Target: adrenodoxin-like protein

Target sequence: MPKITFVNRDGSEKTVNAPAGLSILEAAHQNDIDLEGACEGSLACSTCHVYVEETWLNKLDEATEDEEDMLDLAFGLTEQSRLGCQIILTEELDGIKVKLPPATRNISV

Starting binder sequence: GPSPYEIAKRFLDRLAALGSLSPKLRSHVKILRKHLDENPEFIEIVLKHLEEAKPGESDEEIFEKVVEDFKAYNRRKAKKR

Computed backbone of the complex, before any changes:
């Protein structure tokens, strides 16, 4: 099973195992990681926003135009930003590290 | 008169109430609401386009300009780290 490390907002890390084929959002939800996913991966929000560690960025499939459209509106956008619902775990991503973005106060939608 | 925040919020509220708003634009409204409280530059972009609006321009047409301006701003901000 691929391993994923989530870096929490306080800097603590949690490493979990999740089956290949799950998204990072699904893996986070199954392991009690505080990653929102208000639209449950439908690209109708940006609440599953994560920062992907630089060494892993070039191993990901390119973001689609629809993902980029939602990302360009995200709070706290950086060049490492991706939507966690759009990153599908594979054996090649074993060891991937992502960071949770700063919390926002207005997260109800 | 209403504050800049209230003007921008009311604009987003009017858009959210449109039954004809495309699913994509509806998603943009939801995401951009998060910037009302945390990003004064978003408020400024909304006010700019409301003031520059041509007679007969719809709220949707104005909002499309707001979205494009904000995307450019947000991408530029993302690179200045």
């Amino acid at each position: 099973m691929p391993k994923i490390t989530f870096v929490n907002r306080d800097g603590s890390e949690k490493t979990v195992n999740a089956p290949a084929g799950l998204s990072i959002l699904e893996a986070a939800h199954q392991n009690d990681i505080d990653l929102e996913g208000a639209c449950e991966g439908s690209l109708a929000c940006s609440t599953c926003h994560v920062y992907v560690e630089e060494t892993w960025l070039n191993k990901l499939d390119e973001a689609t135009e629809d993902e980029e459209d939602m990302l360009d509106l995200a709070f706290g956008l950086t060049e490492q930003s991706r939507l966690g619902c759009q990153i599908i775990l594979t054996e090649e991503l074993d060891g991937i590290k992502v960071k949770l973005p700063p919390a926002t106060r207005n997260i109800s939608v | 008169g209403p504050s800049p925040y209230e003007i921008a919020k009311r604009f987003l509220d009017r858009l959210a109430a449109l039954g004809s708003l495309s699913p994509k634009l509806r998603s943009h409204v939801k995401i951009l609401r998060k910037h009302l409280d945390e990003n004064p530059e978003f408020i400024e972009i909304v006010l700019k386009h409301l003031e520059e609006a041509k007679p007969g321009e719809s709220d949707e047409e104005i909002f499309e300009k707001v979205v494009e301006d904000f995307k450019a701003y947000n991408r530029r901000k993302a690179k200045k780290r």

All structures and binding outcomes described here were predicted by computation, and none was measured.

The first mutant combined I31W and E38D. In the starting binder, I31 on helix 2 lay against the target's C45, M70 and L73, while the loop residue E38 rested on target F75. The pair was predicted to diminish binding sharply, and the model found no reliable placement for the binder. Tryptophan may have been too large for the isoleucine's site, though E38D could also have contributed.

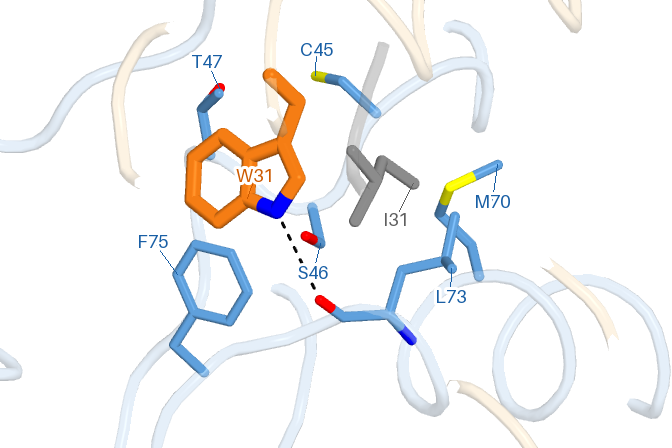
I31W beside target C45, M70, L73 and F75, with the old side chain gray, the new one orange and target residues blue. Here and below, any dashes link polar atoms that lie close in one sampled model; only those that persist from model to model count as bonds in the text.

The next mutant carried I31A, L32M and K34E, all on helix 2. I31 held its hydrophobic patch, L32 grazed target L73, and K34 brushed target T47, T104 and N106. By the model, this mutant was less likely to bind. The binder shifted, A31 kept only a faint contact with target F75, and M32 skimmed L73 and F75. E34 met target R105 but also approached the like-charged E36. Lost hydrophobic contact and charge repulsion were both plausible causes.

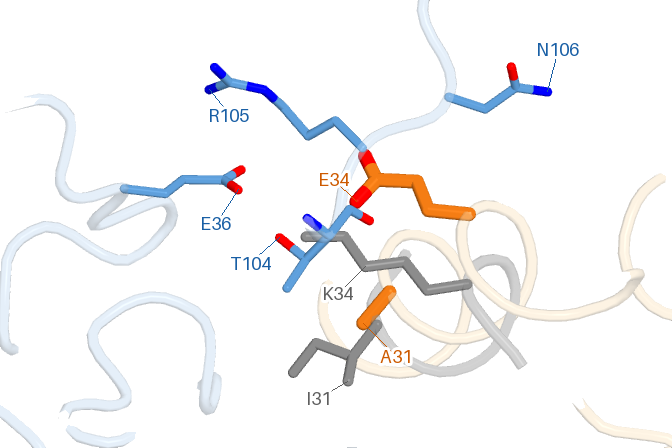
K34E and I31A, with the parent overlaid on the new pose, near target E36, T104, R105 and N106.

L32F enlarged the leucine at the edge of target L73. Predicted binding fell. The ring made fuller contact with L73, but binder K24, S27 and I31 lost their packing against target D69, A44 and C45, respectively. The extra bulk probably nudged helix 2 away from its other partners.

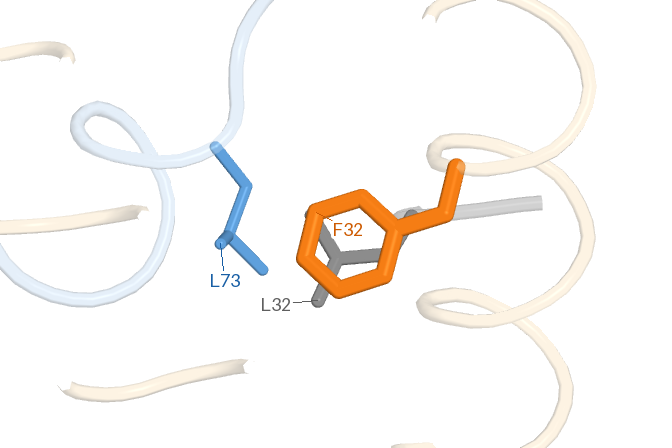
L32F next to target L73.

K34Q, H35Y and A78R were then made together. K34 had only glancing contacts, H35 hydrogen-bonded to the backbone of target L73 and leaned on F75, and A78 on helix 4 sat against target L77 and T78. The mutant was far less likely to bind, by the model, and had no dependable pose. Arginine might have crowded the alanine's site, but no single mutation could be blamed.

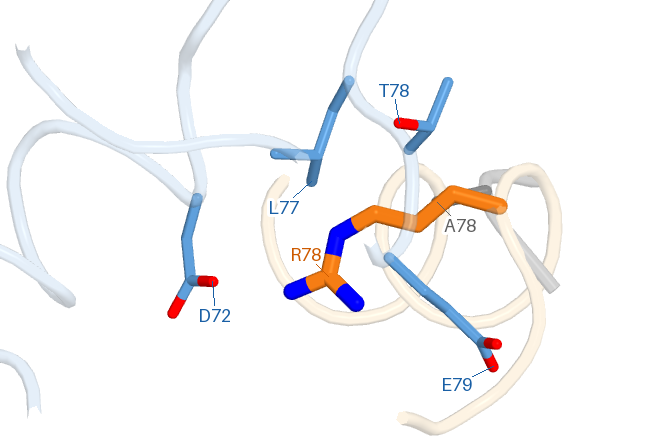
A78R, overlaid on the parent's pose, near target D72, L77, T78 and E79.

S27E and K71L changed both contact helices. S27 touched target A44, while K71 formed a salt bridge with target D69 and lay along D72 and L73. The model predicted a steep loss of binding and could not settle on a complex. Together the mutations removed a salt bridge and added negative charge against an acidic surface, a likely reason for the loss.

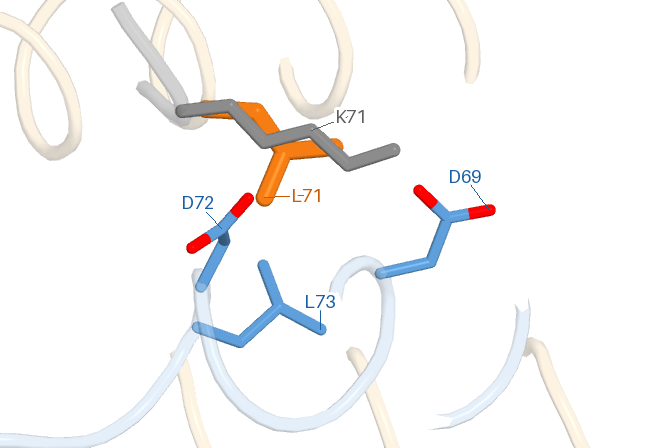
K71L near target D69, D72 and L73.

S27R put a long, positive side chain in place of the serine beside target A44. Predicted binding was essentially unchanged, and the starting design remained the parent. The arginine kept the A44 contact and reached target M70. The position evidently had room for it, but it formed no salt bridge.

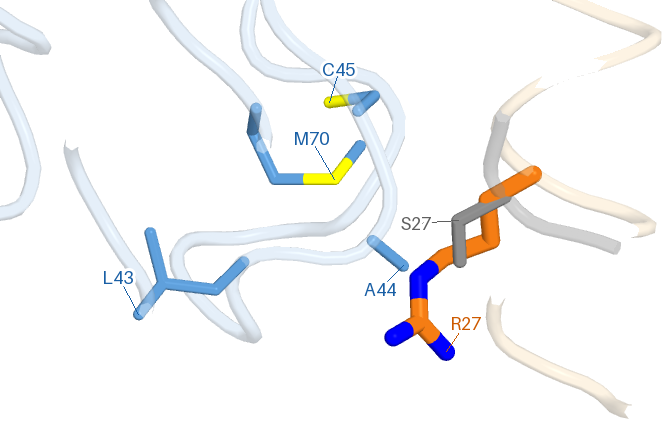
S27R among target L43, A44, C45 and M70.

F70T replaced a helix 4 phenylalanine that rested against target L73. The mutation was predicted to diminish binding. Threonine still touched L73, but binder N74 lost contact with target L77. The large ring may have helped position helix 4, which a small, β-branched residue would do less well.

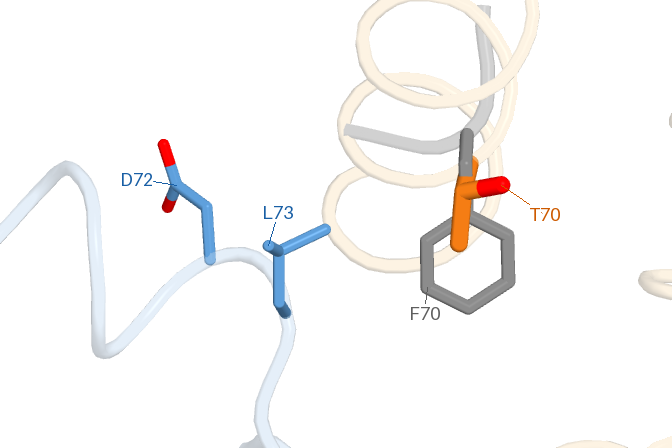
F70T beside target D72 and L73.

N74E altered a binder asparagine that hydrogen-bonded to the backbone of target D72 and A74 and touched L77. Binding became much less likely, by the model, and no trustworthy pose emerged. An asparagine amide can donate hydrogen bonds to backbone carbonyls, whereas a glutamate carboxylate cannot. The added charge near target D72 probably compounded the problem.

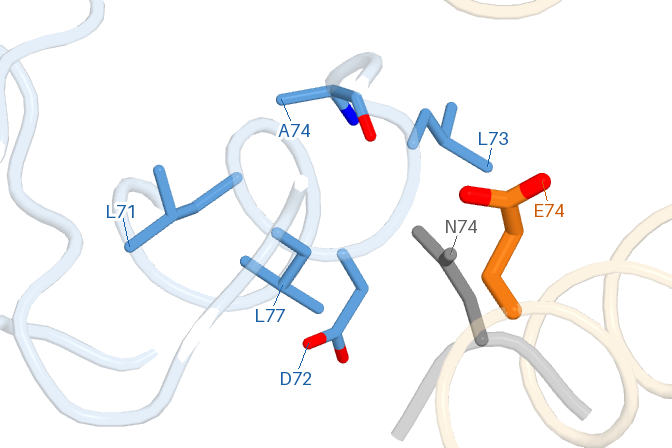
N74E near target L71, D72, L73, A74 and L77.

Another mutant combined H35N, N74Q and A78R. Binder H35 and N74 both hydrogen-bonded to the target backbone, and A78 sat against target L77 and T78. Predicted binding dropped heavily, leaving the binder's position uncertain. Glutamine kept the amide at position 74, but its extra length may have spoiled the geometry. A78R had now appeared in two large losses, although never alone.

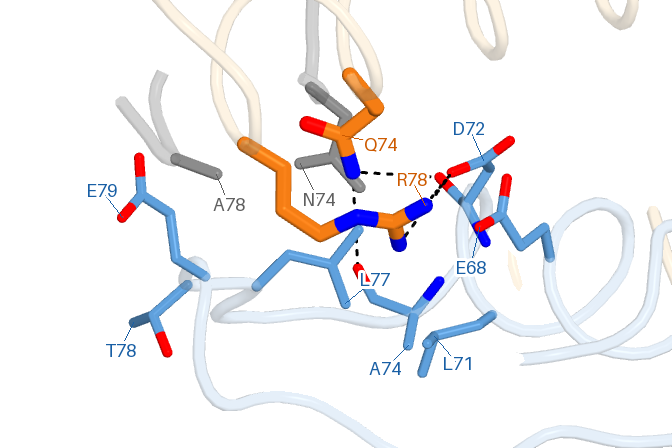
N74Q and A78R near target D72, A74, L77, T78 and E79.

K24R exchanged a helix 2 lysine that lay against target D69 and formed a salt bridge with it. The mutation was predicted to boost binding, and this mutant became the parent. R24 kept the salt bridge, though not the packing. The contacts did not explain the gain, but arginine's guanidinium group can pair especially well with a carboxylate.

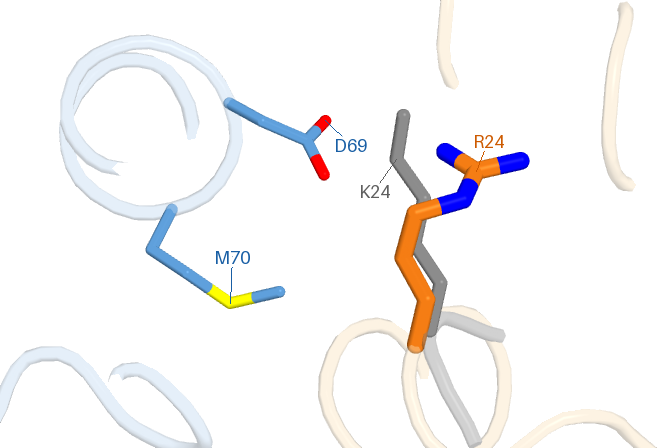
K24R beside target D69 and M70.

E38G and R75Q were made on that parent. Binder E38 rested on target F75, and binder R75 formed a salt bridge with target D72. By the model, the mutant was more likely to bind, so both mutations were carried forward. Q75 hydrogen-bonded to D72, G38 only grazed F75, and binder I31 gained contact with target S46. Glycine may have relaxed the loop or removed an unhelpful charge, but this mutant could not separate the two mutations.

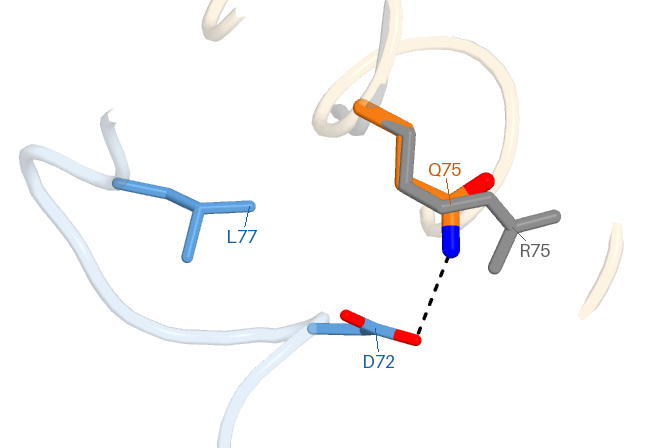
R75Q near target D72 and L77.

V67M lengthened a helix 4 valine that had only slight contact with target L73. A large loss of binding was predicted, with no credible pose. So slight a contact did not account for this. Methionine may have crowded L73 or disturbed the packing between the binder's helices.

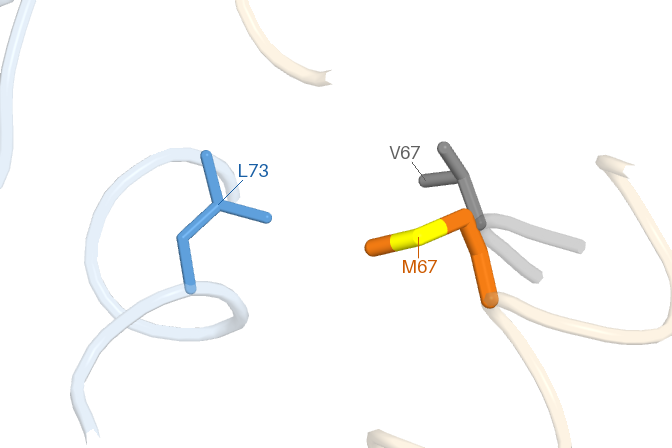
V67M next to target L73.

K34Q and H35Y were then combined with L36Q. In this parent, K34 brushed target T47 and F75, H35 bonded to the L73 backbone and leaned on F75, and L36 had no lasting target contact. The set was predicted to boost binding and became the new parent. Y35 hydrogen-bonded to the backbone of target L73, A74 and F75 while still lying against F75. Q34 skimmed target L73, F75, T104 and N106, and Q36 made no stable contact. Binder I31 lost its contact with target S46, and binder F70 its contact with L73.

Tyrosine's longer reach and hydroxyl group offered the likeliest explanation. K34Q and H35Y had also been in the earlier large loss with A78R, which deepened suspicion of that arginine, although the parent had changed since.

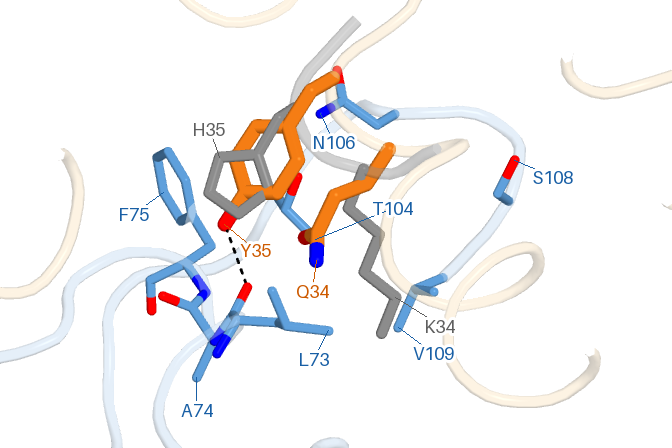
H35Y and K34Q near target L73, A74, F75, T104 and N106.

Q34N shortened the glutamine that lightly touched target L73, F75, T104 and N106. This mutant was less likely to bind, by the model. Asparagine retained only a faint contact with N106, and binder L32 lost its packing against target L73. Glutamine's reach apparently mattered even though its contacts were light.

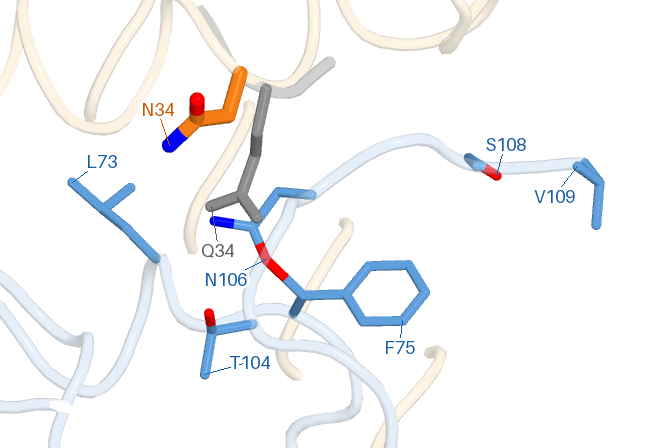
Q34N near target L73, F75, T104 and N106.

G38E and Q75R restored two starting residues. In the parent, G38 had no persistent target contact and Q75 hydrogen-bonded to target D72. The reversal was predicted to diminish binding. R75 regained its salt bridge and E38 grazed target N106 and S108, but binder Y35 lost its bond to the target A74 backbone and its packing against F75. A glutamate in the nearby loop may have unsettled the tyrosine.

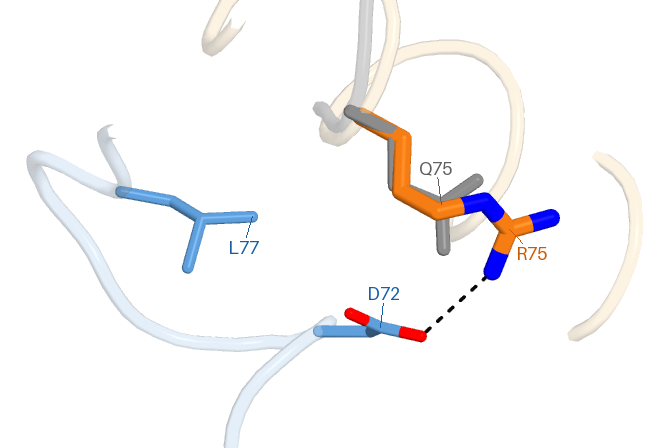
Q75R beside target D72 and L77.

The same G38E and Q75R were next joined by R76K. Of the old residues, only Q75 held a steady target contact, with D72. Here the predicted loss against the parent was large. R75 again paired with D72, but the binder shifted, and Y35 lost its backbone hydrogen bonds and lay against target T104. K76 made no lasting contact, so any added harm from R76K was probably indirect.

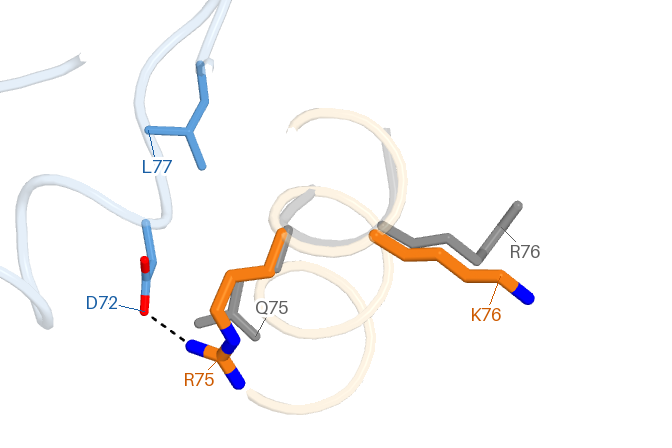
Q75R and R76K near target D72 and L77.

R33E, Y35H and E51A formed the next mutant. Binder R33 and E51 had no stable target contacts, while Y35 bonded to the backbone of target L73, A74 and F75. The model rated this mutant less likely to bind. H35 still touched F75 but kept only the hydrogen bond to L73. Binder R81 lost contact with target T78, while binder F70 regained L73. The result supported a role for tyrosine, though the two charge changes could have contributed.

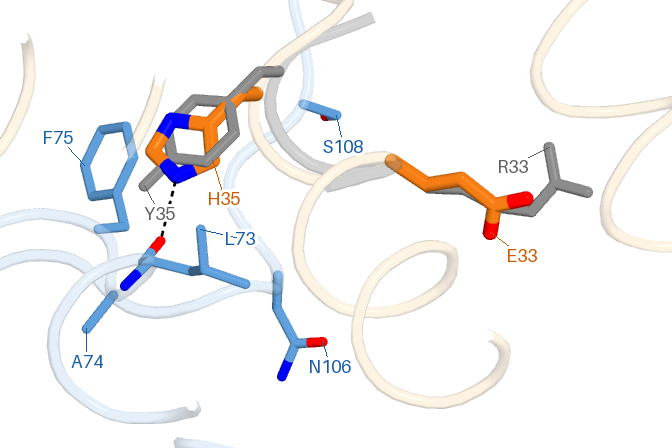
Y35H and R33E, with target L73, A74, F75, N106 and S108.

Q75R alone replaced the glutamine that hydrogen-bonded to target D72. Predicted binding held about level, and the parent was kept. Arginine formed a salt bridge with D72, so either partner seemed to satisfy that aspartate. By inference, position 38 was the main source of both the gain from E38G with R75Q and the loss on reversing them.

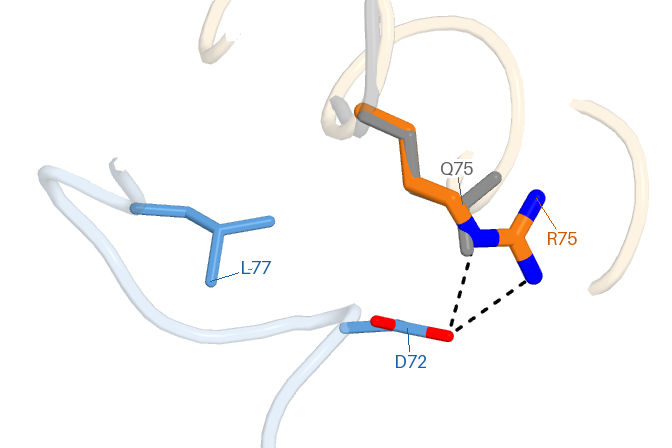
Q75R on its own, near target D72 and L77.

A72R changed a binder alanine on helix 4 that had no steady contact with the target. The mutant was about as likely to bind as the parent, by the model, and was not carried forward. The arginine found no target partner either, suggesting that positive charge out of reach of the acidic surface added little.

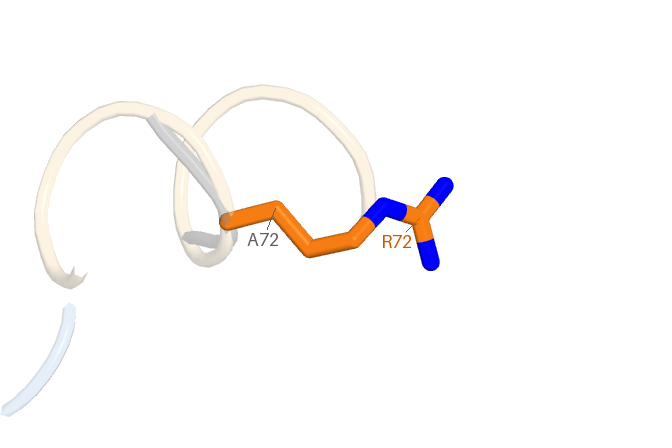
A72R, with no target residue close enough to draw.

The best design overall carried K24R, K34Q, H35Y, L36Q, E38G and R75Q. By the model, it was far more likely to bind than the starting design, and its interface was predicted with confidence.

Final binder sequence: GPSPYEIAKRFLDRLAALGSLSPRLRSHVKILRQYQDGNPEFIEIVLKHLEEAKPGESDEEIFEKVVEDFKAYNQRKAKKR

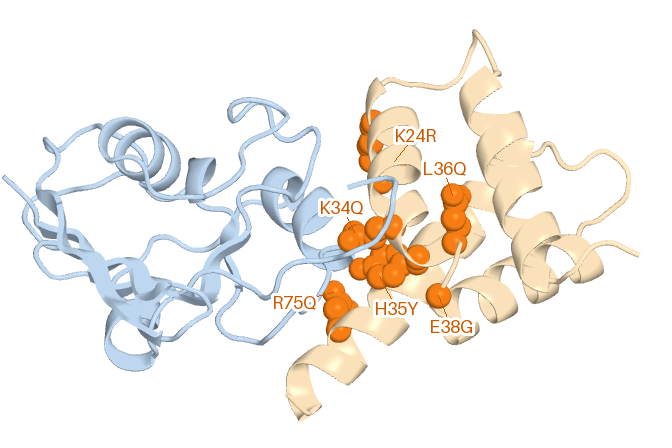
The final complex, with the target pale blue, the binder pale orange and the mutated side chains shown as orange spheres.

The predictions favored a binder that surrounded the target's L73, paired with the acidic D69 and D72, and hydrogen-bonded to the backbone from D72 to F75. On binder helix 2, this meant arginine at 24 and histidine at 28 for D69, and medium-sized hydrophobic residues, I31 and L32, against the patch formed by target C45, M70 and L73. Tyrosine at 35 reached the target backbone, with glutamine preferred to asparagine at 34 and glycine to glutamate at 38. On helix 4, the favored designs kept K71 for its salt bridge to D69, N74 for its backbone bonds, F70, and the small A78 against target L77 and T78. Position 75 accepted glutamine or arginine, and position 27 serine or arginine.

The predictions disfavored extra bulk at binder positions 32 and 67, threonine at 70 and glutamate at 74. Mutants that resized I31, placed arginine at 78, replaced K71 or R76, or added glutamate at 27 or 34 also fared worse, but those mutations were only tested alongside others, so each remained a suspect without being a proven cause.